Reading the interface of a nanobody and an Ig-like domain-containing protein

The target is an Ig-like domain-containing protein from Laurasiatheria: AGIRLTRPSLPALCLSRALHAQHGVLPRPSIWAEPGPVIPWGQPVNIVCQGPAESATFRLEKKGTSSYKDEENPGQETQARFTIAKVDEDTAGLYHCRYHTYASWSEPSEDLKLEVTGEDR

The starting nanobody, numbered sequentially along its chain, is: EVQLVESGGGLVQTGGSLRLSCTASGSTFSTMALGWYRQVPGTQYELVAGITTRGNTKYEDSVKGRFTISRDNAKNTLYLQMNSLKPEDTGMYYCAGPDTTTEESSWGQGTQVTVSS

Structure prediction before any mutation:
Amino acid sequence: AGIRLTRPSLPALCLSRALHAQHGVLPRPSIWAEPGPVIPWGQPVNIVCQGPAESATFRLEKKGTSSYKDEENPGQETQARFTIAKVDEDTAGLYHCRYHTYASWSEPSEDLKLEVTGEDR
Amino acid sequence: EVQLVESGGGLVQTGGSLRLSCTASGSTFSTMALGWYRQVPGTQYELVAGITTRGNTKYEDSVKGRFTISRDNAKNTLYLQMNSLKPEDTGMYYCAGPDTTTEESSWGQGTQVTVSS
């Protein structure tokens, strides 16, 4: 007996989208740093927020502040990159991101801890 | 907080047109992404069209070329122009938007669109 699945069922796709809209609360995105979460002073870092293709906007937030950065999704991208060109002691800390559709905000991502090396200098 | 009220639904023949309107109360309309969602009986809501604050639009594949979303920030109004309507476009149409300061969602109560054969 072969294990060849050639056509996914349309009802499963419809249920997934319908469940999302019915709840009004969307599952959390992923967050990470490139090249990594420990960055030498003065070097760049990208914070990446990954969510579903229906995301209209991704928002990066730093814990303990009221400021945020938004990146609109012009198409069906699943990632937003937030660039910090030169990290310093103000860059260190806990970050999370969210996305929203055209109706609802997601739950926040898990926290991403950024650490900056060489700050004692 | 924002309150959204839809209008413009009705009964129309296949191939006809309707224009839906969504009027917002409150001062935050111009800072919100906004969308039109529809619910076909027995299913959940699906995005029909969305528009960001910068004017970027997104459409469900089945409505591309037939429907046009637009917004008039001076009138706090979101529009959906629906042309070449088909029976499968029948459903309850809702206006919605995420509040960018409270991170909560707002939904209208809906307007019925019925497309007859």

All structures and binding effects described here come from computation rather than laboratory measurement.

Do the substitutions G50S and S106V make the starting binder less effective? Yes, it is predicted to be far less effective. Binder Gly50 in CDR2 grazes target Tyr102, and Ser106 in CDR3 grazes target Ala103. Both replacements add bulk, which may crowd the fit, but the mutant cannot be docked reliably.

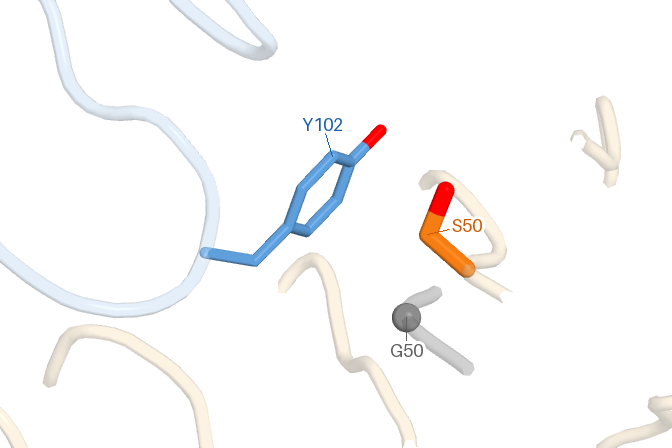
G50S beside target Tyr102, with old side chains in gray, new ones in orange and target residues in blue. These views use one predicted model apiece and draw its polar contacts as dashes; only those that persist from model to model count as bonds in the text.

Is complex formation favoured or disfavoured by A33R with T53S? Strongly disfavoured, the prediction says. Binder Ala33 in CDR1 lightly touches target His100 and Tyr102, while Thr53 in CDR2 hydrogen-bonds to target Glu72. Serine keeps a hydroxyl, whereas arginine demands much more room, but no dependable complex emerges to test that explanation.

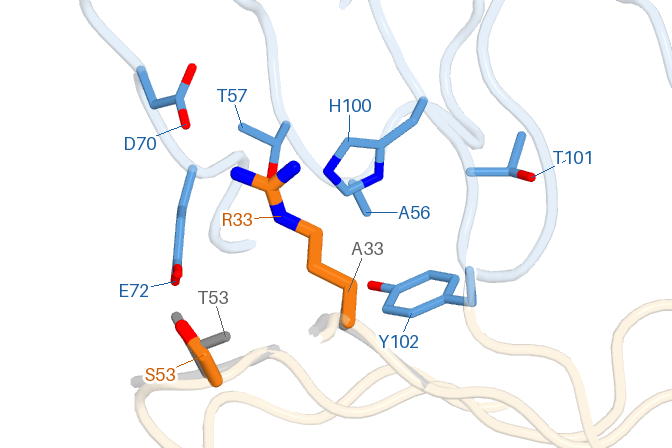
A33R and T53S overlaid on the earlier pose, near target Glu72, His100 and Tyr102.

Does G35Y with E104Y improve or worsen binding? It is predicted to worsen it. Binder Gly35 in CDR1 makes a backbone-to-backbone hydrogen bond with target Tyr102, and Glu104 in CDR3 skims target Trp105. A ring could obstruct that close backbone approach, though the mutant's placement is uncertain.

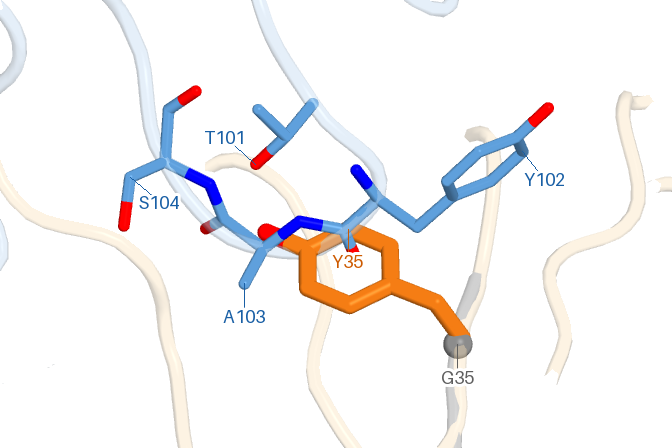
G35Y overlaid on the earlier pose, near target Thr101, Tyr102, Ala103 and Ser104.

How would binding shift with G35D and N56P? It is expected to weaken greatly, and no convincing pose forms. Aspartate brings charge to the binder's backbone contact with target Tyr102, while proline removes the CDR2 amide that hydrogen-bonds to target Glu72. Either could be costly.

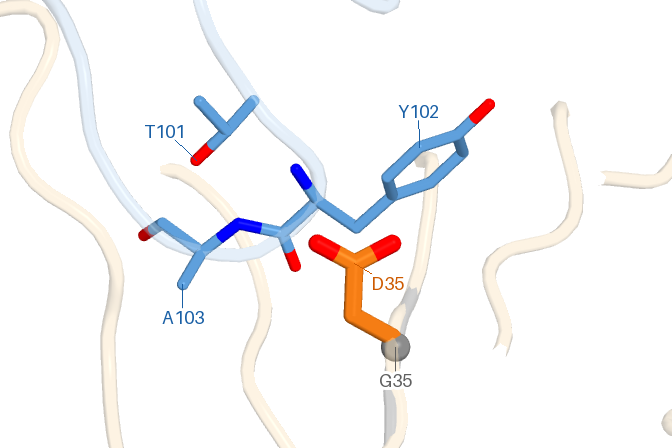
G35D overlaid on the earlier pose, near target Thr101, Tyr102 and Ala103.

Relative to the parent sequence, the best design so far, is the L34I mutant a tighter or a looser binder? Looser, by prediction. This CDR1 residue only brushes target Tyr102 before and after, so the contacts do not explain the loss.

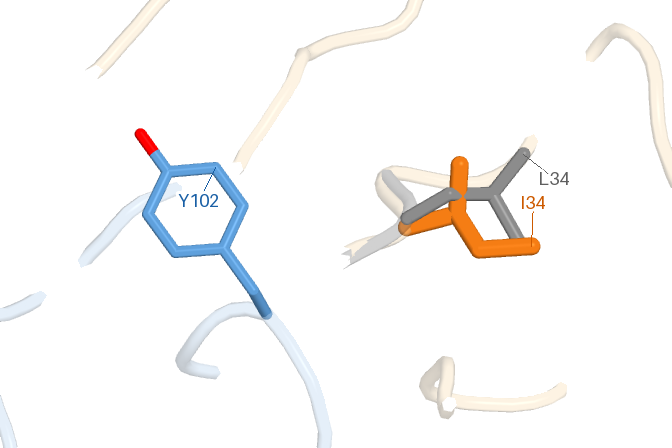
L34I beside target Tyr102, with the old binder overlaid on the new pose.

Do T52Y and K58I render the binder less effective? Yes, much less so in the model, which finds no reliable pose. In CDR2, Thr52 hydrogen-bonds to and rests against target Glu72, while Lys58 bonds to the backbone of target Ala53 and lies against target Tyr102. Isoleucine's side chain cannot donate a hydrogen bond, and tyrosine holds its hydroxyl much farther out than threonine.

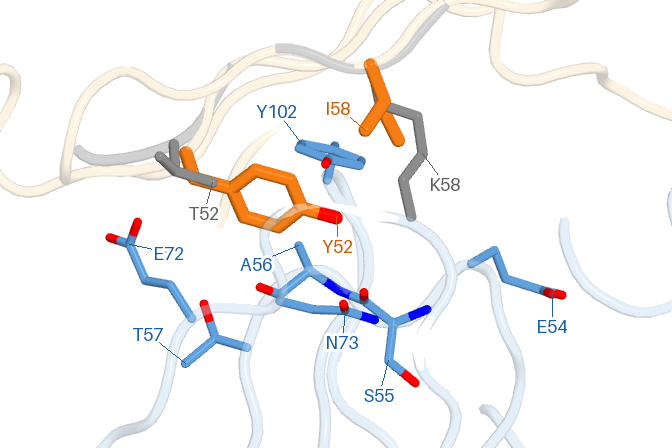
T52Y and K58I overlaid on the earlier pose, near target Glu54, Ser55, Glu72 and Tyr102.

Is complex formation favoured or disfavoured by L34I with T52V? The prediction is that it is disfavoured, with the pose unresolved. Valine mimics the shape of binder Thr52 but lacks the hydroxyl for target Glu72. Since L34I already does harm alone, valine's share is unclear.

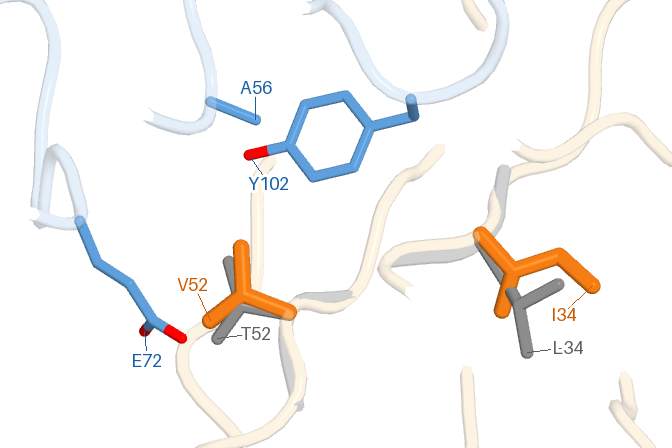
T52V and L34I overlaid on the earlier pose, near target Ala56, Glu72 and Tyr102.

Does K58R with D99I improve or worsen binding? It improves predicted binding, and this mutant becomes the parent sequence. Binder Arg58 still lies against target Tyr102 but trades lysine's bond to target Ala53 for bonds to the backbone of target Glu54, Ser55, Asn73 and Gly75. In CDR3, Ile99 has no lasting contact, where Asp99 had a backbone bond to target Trp105. The binder shifts, gaining framework contacts with target Ala18, Leu19 and Gln22 and losing some packing on target Tyr102 and Ala103. Arginine's several hydrogen-bond donors plausibly help, though neither substitution is isolated.

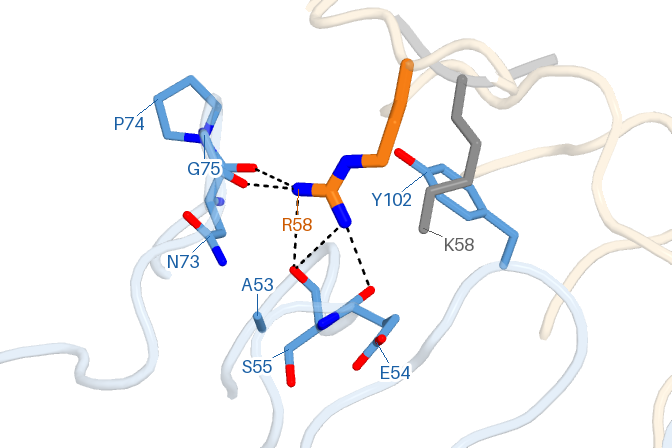
K58R among target Ala53, Glu54, Ser55, Asn73, Gly75 and Tyr102.

How would binding shift with L34F and S105A? It would likely weaken sharply, as no trustworthy complex is predicted. Binder Ser105 in CDR3 hydrogen-bonds to the backbone of target Ala103, and alanine lacks its hydroxyl. Phenylalanine also enlarges binder position 34, which hardly touches target Tyr102.

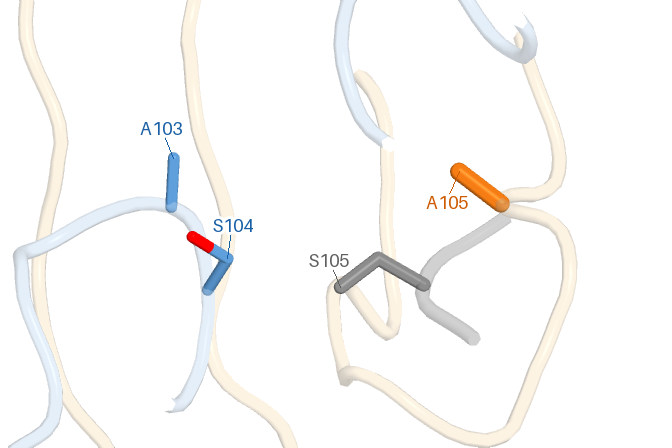
S105A beside target Ala103 and Ser104.

Is the mutant with L34R and T52S tighter or looser than the parent sequence? It is predicted to be far looser, without a settled pose. Serine keeps the hydroxyl that binder Thr52 offers target Glu72 but loses a methyl group. Arginine puts charge at binder position 34, which usually faces a nanobody's core, so the fold itself may suffer.

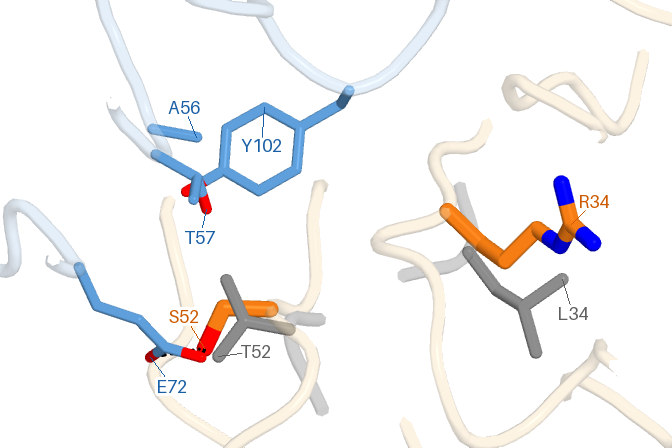
T52S and L34R near target Ala56, Thr57, Glu72 and Tyr102.

Do G35W and N56M make the binder less effective? Yes, markedly so by prediction, and docking is inconclusive. Binder Gly35 now just grazes target Tyr102, and tryptophan may not fit there. Methionine also cannot reproduce binder Asn56's hydrogen bond to target Glu72, although it might still pack against target Pro74.

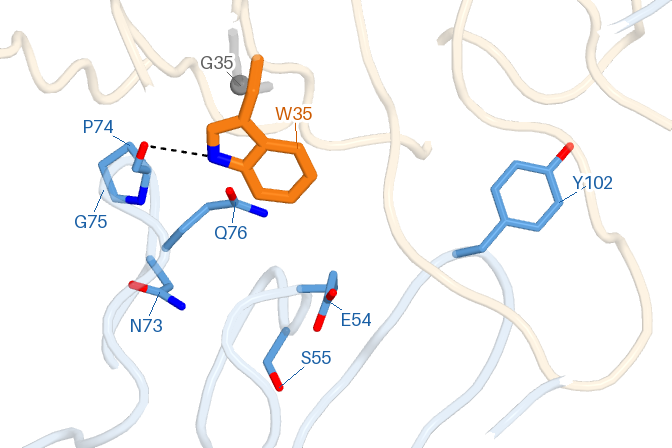
G35W with target Glu54, Ser55, Asn73, Pro74 and Tyr102.

Is complex formation favoured or disfavoured by P98A? Favoured in the model, so Ala98 joins the parent sequence. In CDR3, Pro98 presses against target His100, Tyr102, Ser104 and Trp105, whereas alanine keeps only His100. Yet the binder resettles: its Gly97 gains a backbone-to-backbone bond with target Tyr102, and its Tyr37 and Ala96 regain packing on target Tyr102 and Ala103, while some contacts with target Leu19 and Gln22 go. Removing proline's rigid ring may let the loop seat better.

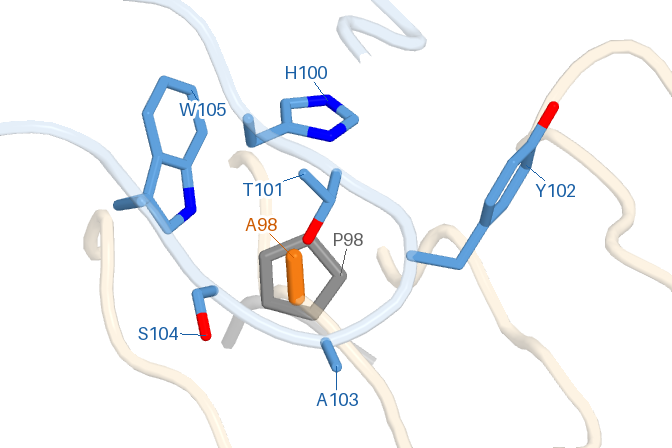
P98A beside target His100, Tyr102, Ser104 and Trp105.

Does T101Y improve or worsen binding? It worsens it, according to the prediction. Binder Thr101 in CDR3 has no stable contact, and tyrosine merely brushes target Tyr68. Binder Trp107 gains packing on target His23 while binder Tyr45 loses target Ala18, an exchange that does not clearly explain the decline.

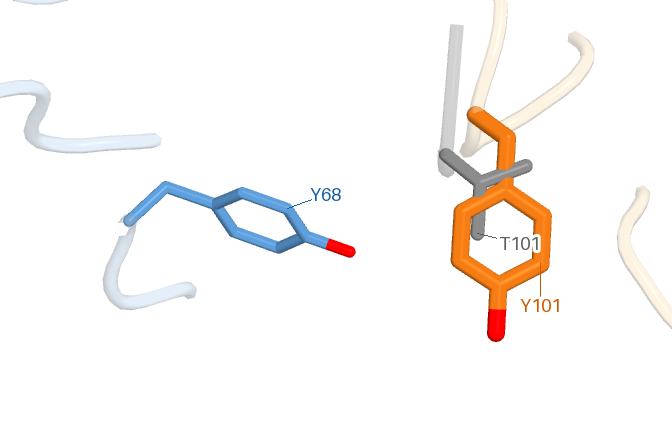
T101Y near target Tyr68.

How would binding shift with G50N? It is expected to weaken greatly, leaving no credible pose. As with the earlier serine, binder position 50 gains a side chain beside target Tyr102. This substitution stands alone, suggesting that glycine leaves space the target's ring needs.

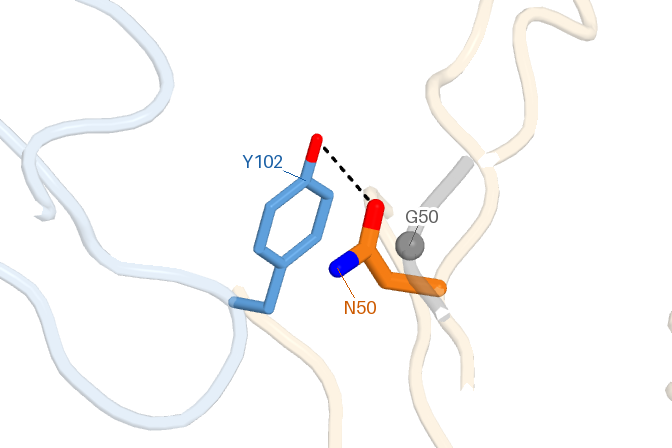
G50N beside target Tyr102.

Is the mutant with I99D and E103R a tighter or a looser binder? Tighter, as modelled, and both substitutions enter the parent sequence. Binder position 99 regains its original aspartate, with a backbone bond to target Trp105 both before and after. In CDR3, Glu103 forms salt bridges with target Arg59 and Arg98 but sits near the like charge of target Glu61. Arg103 reverses this, pairing with Glu61 near the two arginines, and still packs on target Arg98 and Trp105. Binder Ala98 also gains packing on target Ser104, while binder Tyr45 loses target Ala18. Charge pairing alone does not explain the gain, and neither substitution can take sole credit.

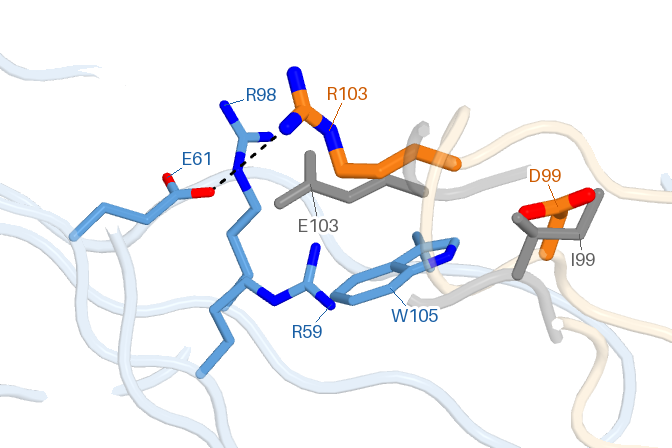
E103R and I99D with target Arg59, Glu61, Arg98 and Trp105.

Does G35Y on its own render the binder less effective? Yes, it is predicted to be far less effective, with no dependable placement. Every replacement tried for binder Gly35 adds bulk near target Tyr102, and this single change supports the inference that there is little room there.

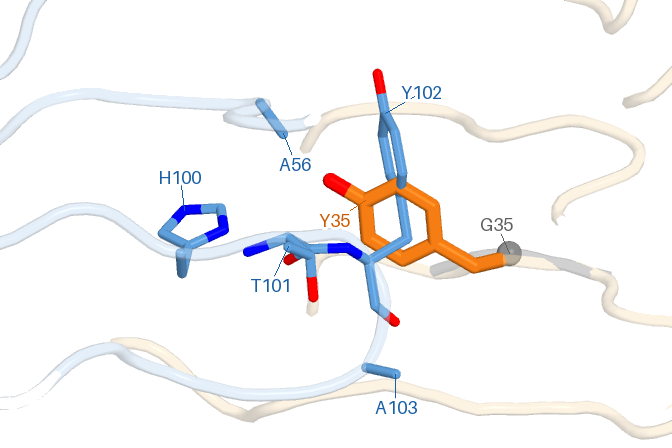
G35Y overlaid on the earlier pose, near target His100, Thr101, Tyr102 and Ala103.

Is complex formation favoured or disfavoured by T52Y alone? Disfavoured, the model indicates. Binder Tyr52 packs against target Glu72 and His100 but loses threonine's hydrogen bond to Glu72. The pose shifts, and although binder Tyr37 gains a bond to target Tyr102's backbone, binder Arg54 loses packing on target Glu72 and binder Arg58 loses bonds to target Ala53 and Gly75. The larger ring probably disturbs CDR2's polar network.

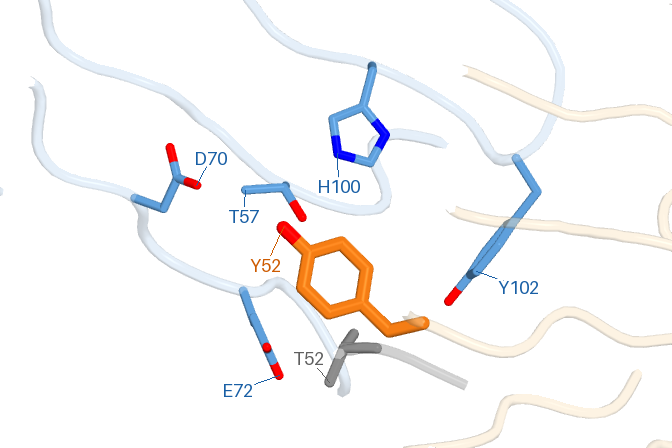
T52Y near target Asp70, Glu72, His100 and Tyr102.

The best design differs from the start by K58R, P98A and E103R. It is predicted to bind far better, with a confidently modelled interface: EVQLVESGGGLVQTGGSLRLSCTASGSTFSTMALGWYRQVPGTQYELVAGITTRGNTRYEDSVKGRFTISRDNAKNTLYLQMNSLKPEDTGMYYCAGADTTTRESSWGQGTQVTVSS

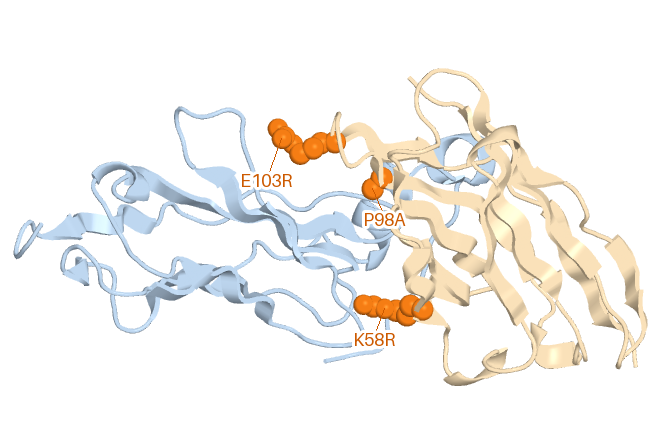
The final complex, with the target pale blue, the binder pale orange and side chains that differ from the start as orange spheres.

The predictions favour a binder that closely surrounds target Tyr102 and Ala103. Binder Tyr37, Leu47, Arg58, Ala96 and Trp107 provide the packing, Gly97 and Ser105 bond to the target backbone, and glycines at 35 and 50 appear to leave necessary room. Target Glu72 is best served by compact hydrogen-bond donors, binder Thr52 and Asn56, together with a salt bridge from binder Arg54. The target backbone from Ala53 to Ser55 and at Gly75 suits a long donor such as binder Arg58.

In CDR3, the predictions prefer alanine to proline at 98 and support Asp99 together with Arg103, whose long side chain lies against target Arg98 and Trp105 and pairs with target Glu61. They argue against adding side chains at binder positions 35 or 50, replacing Leu34 or Thr52, and introducing tyrosine at 101, where it finds little to touch.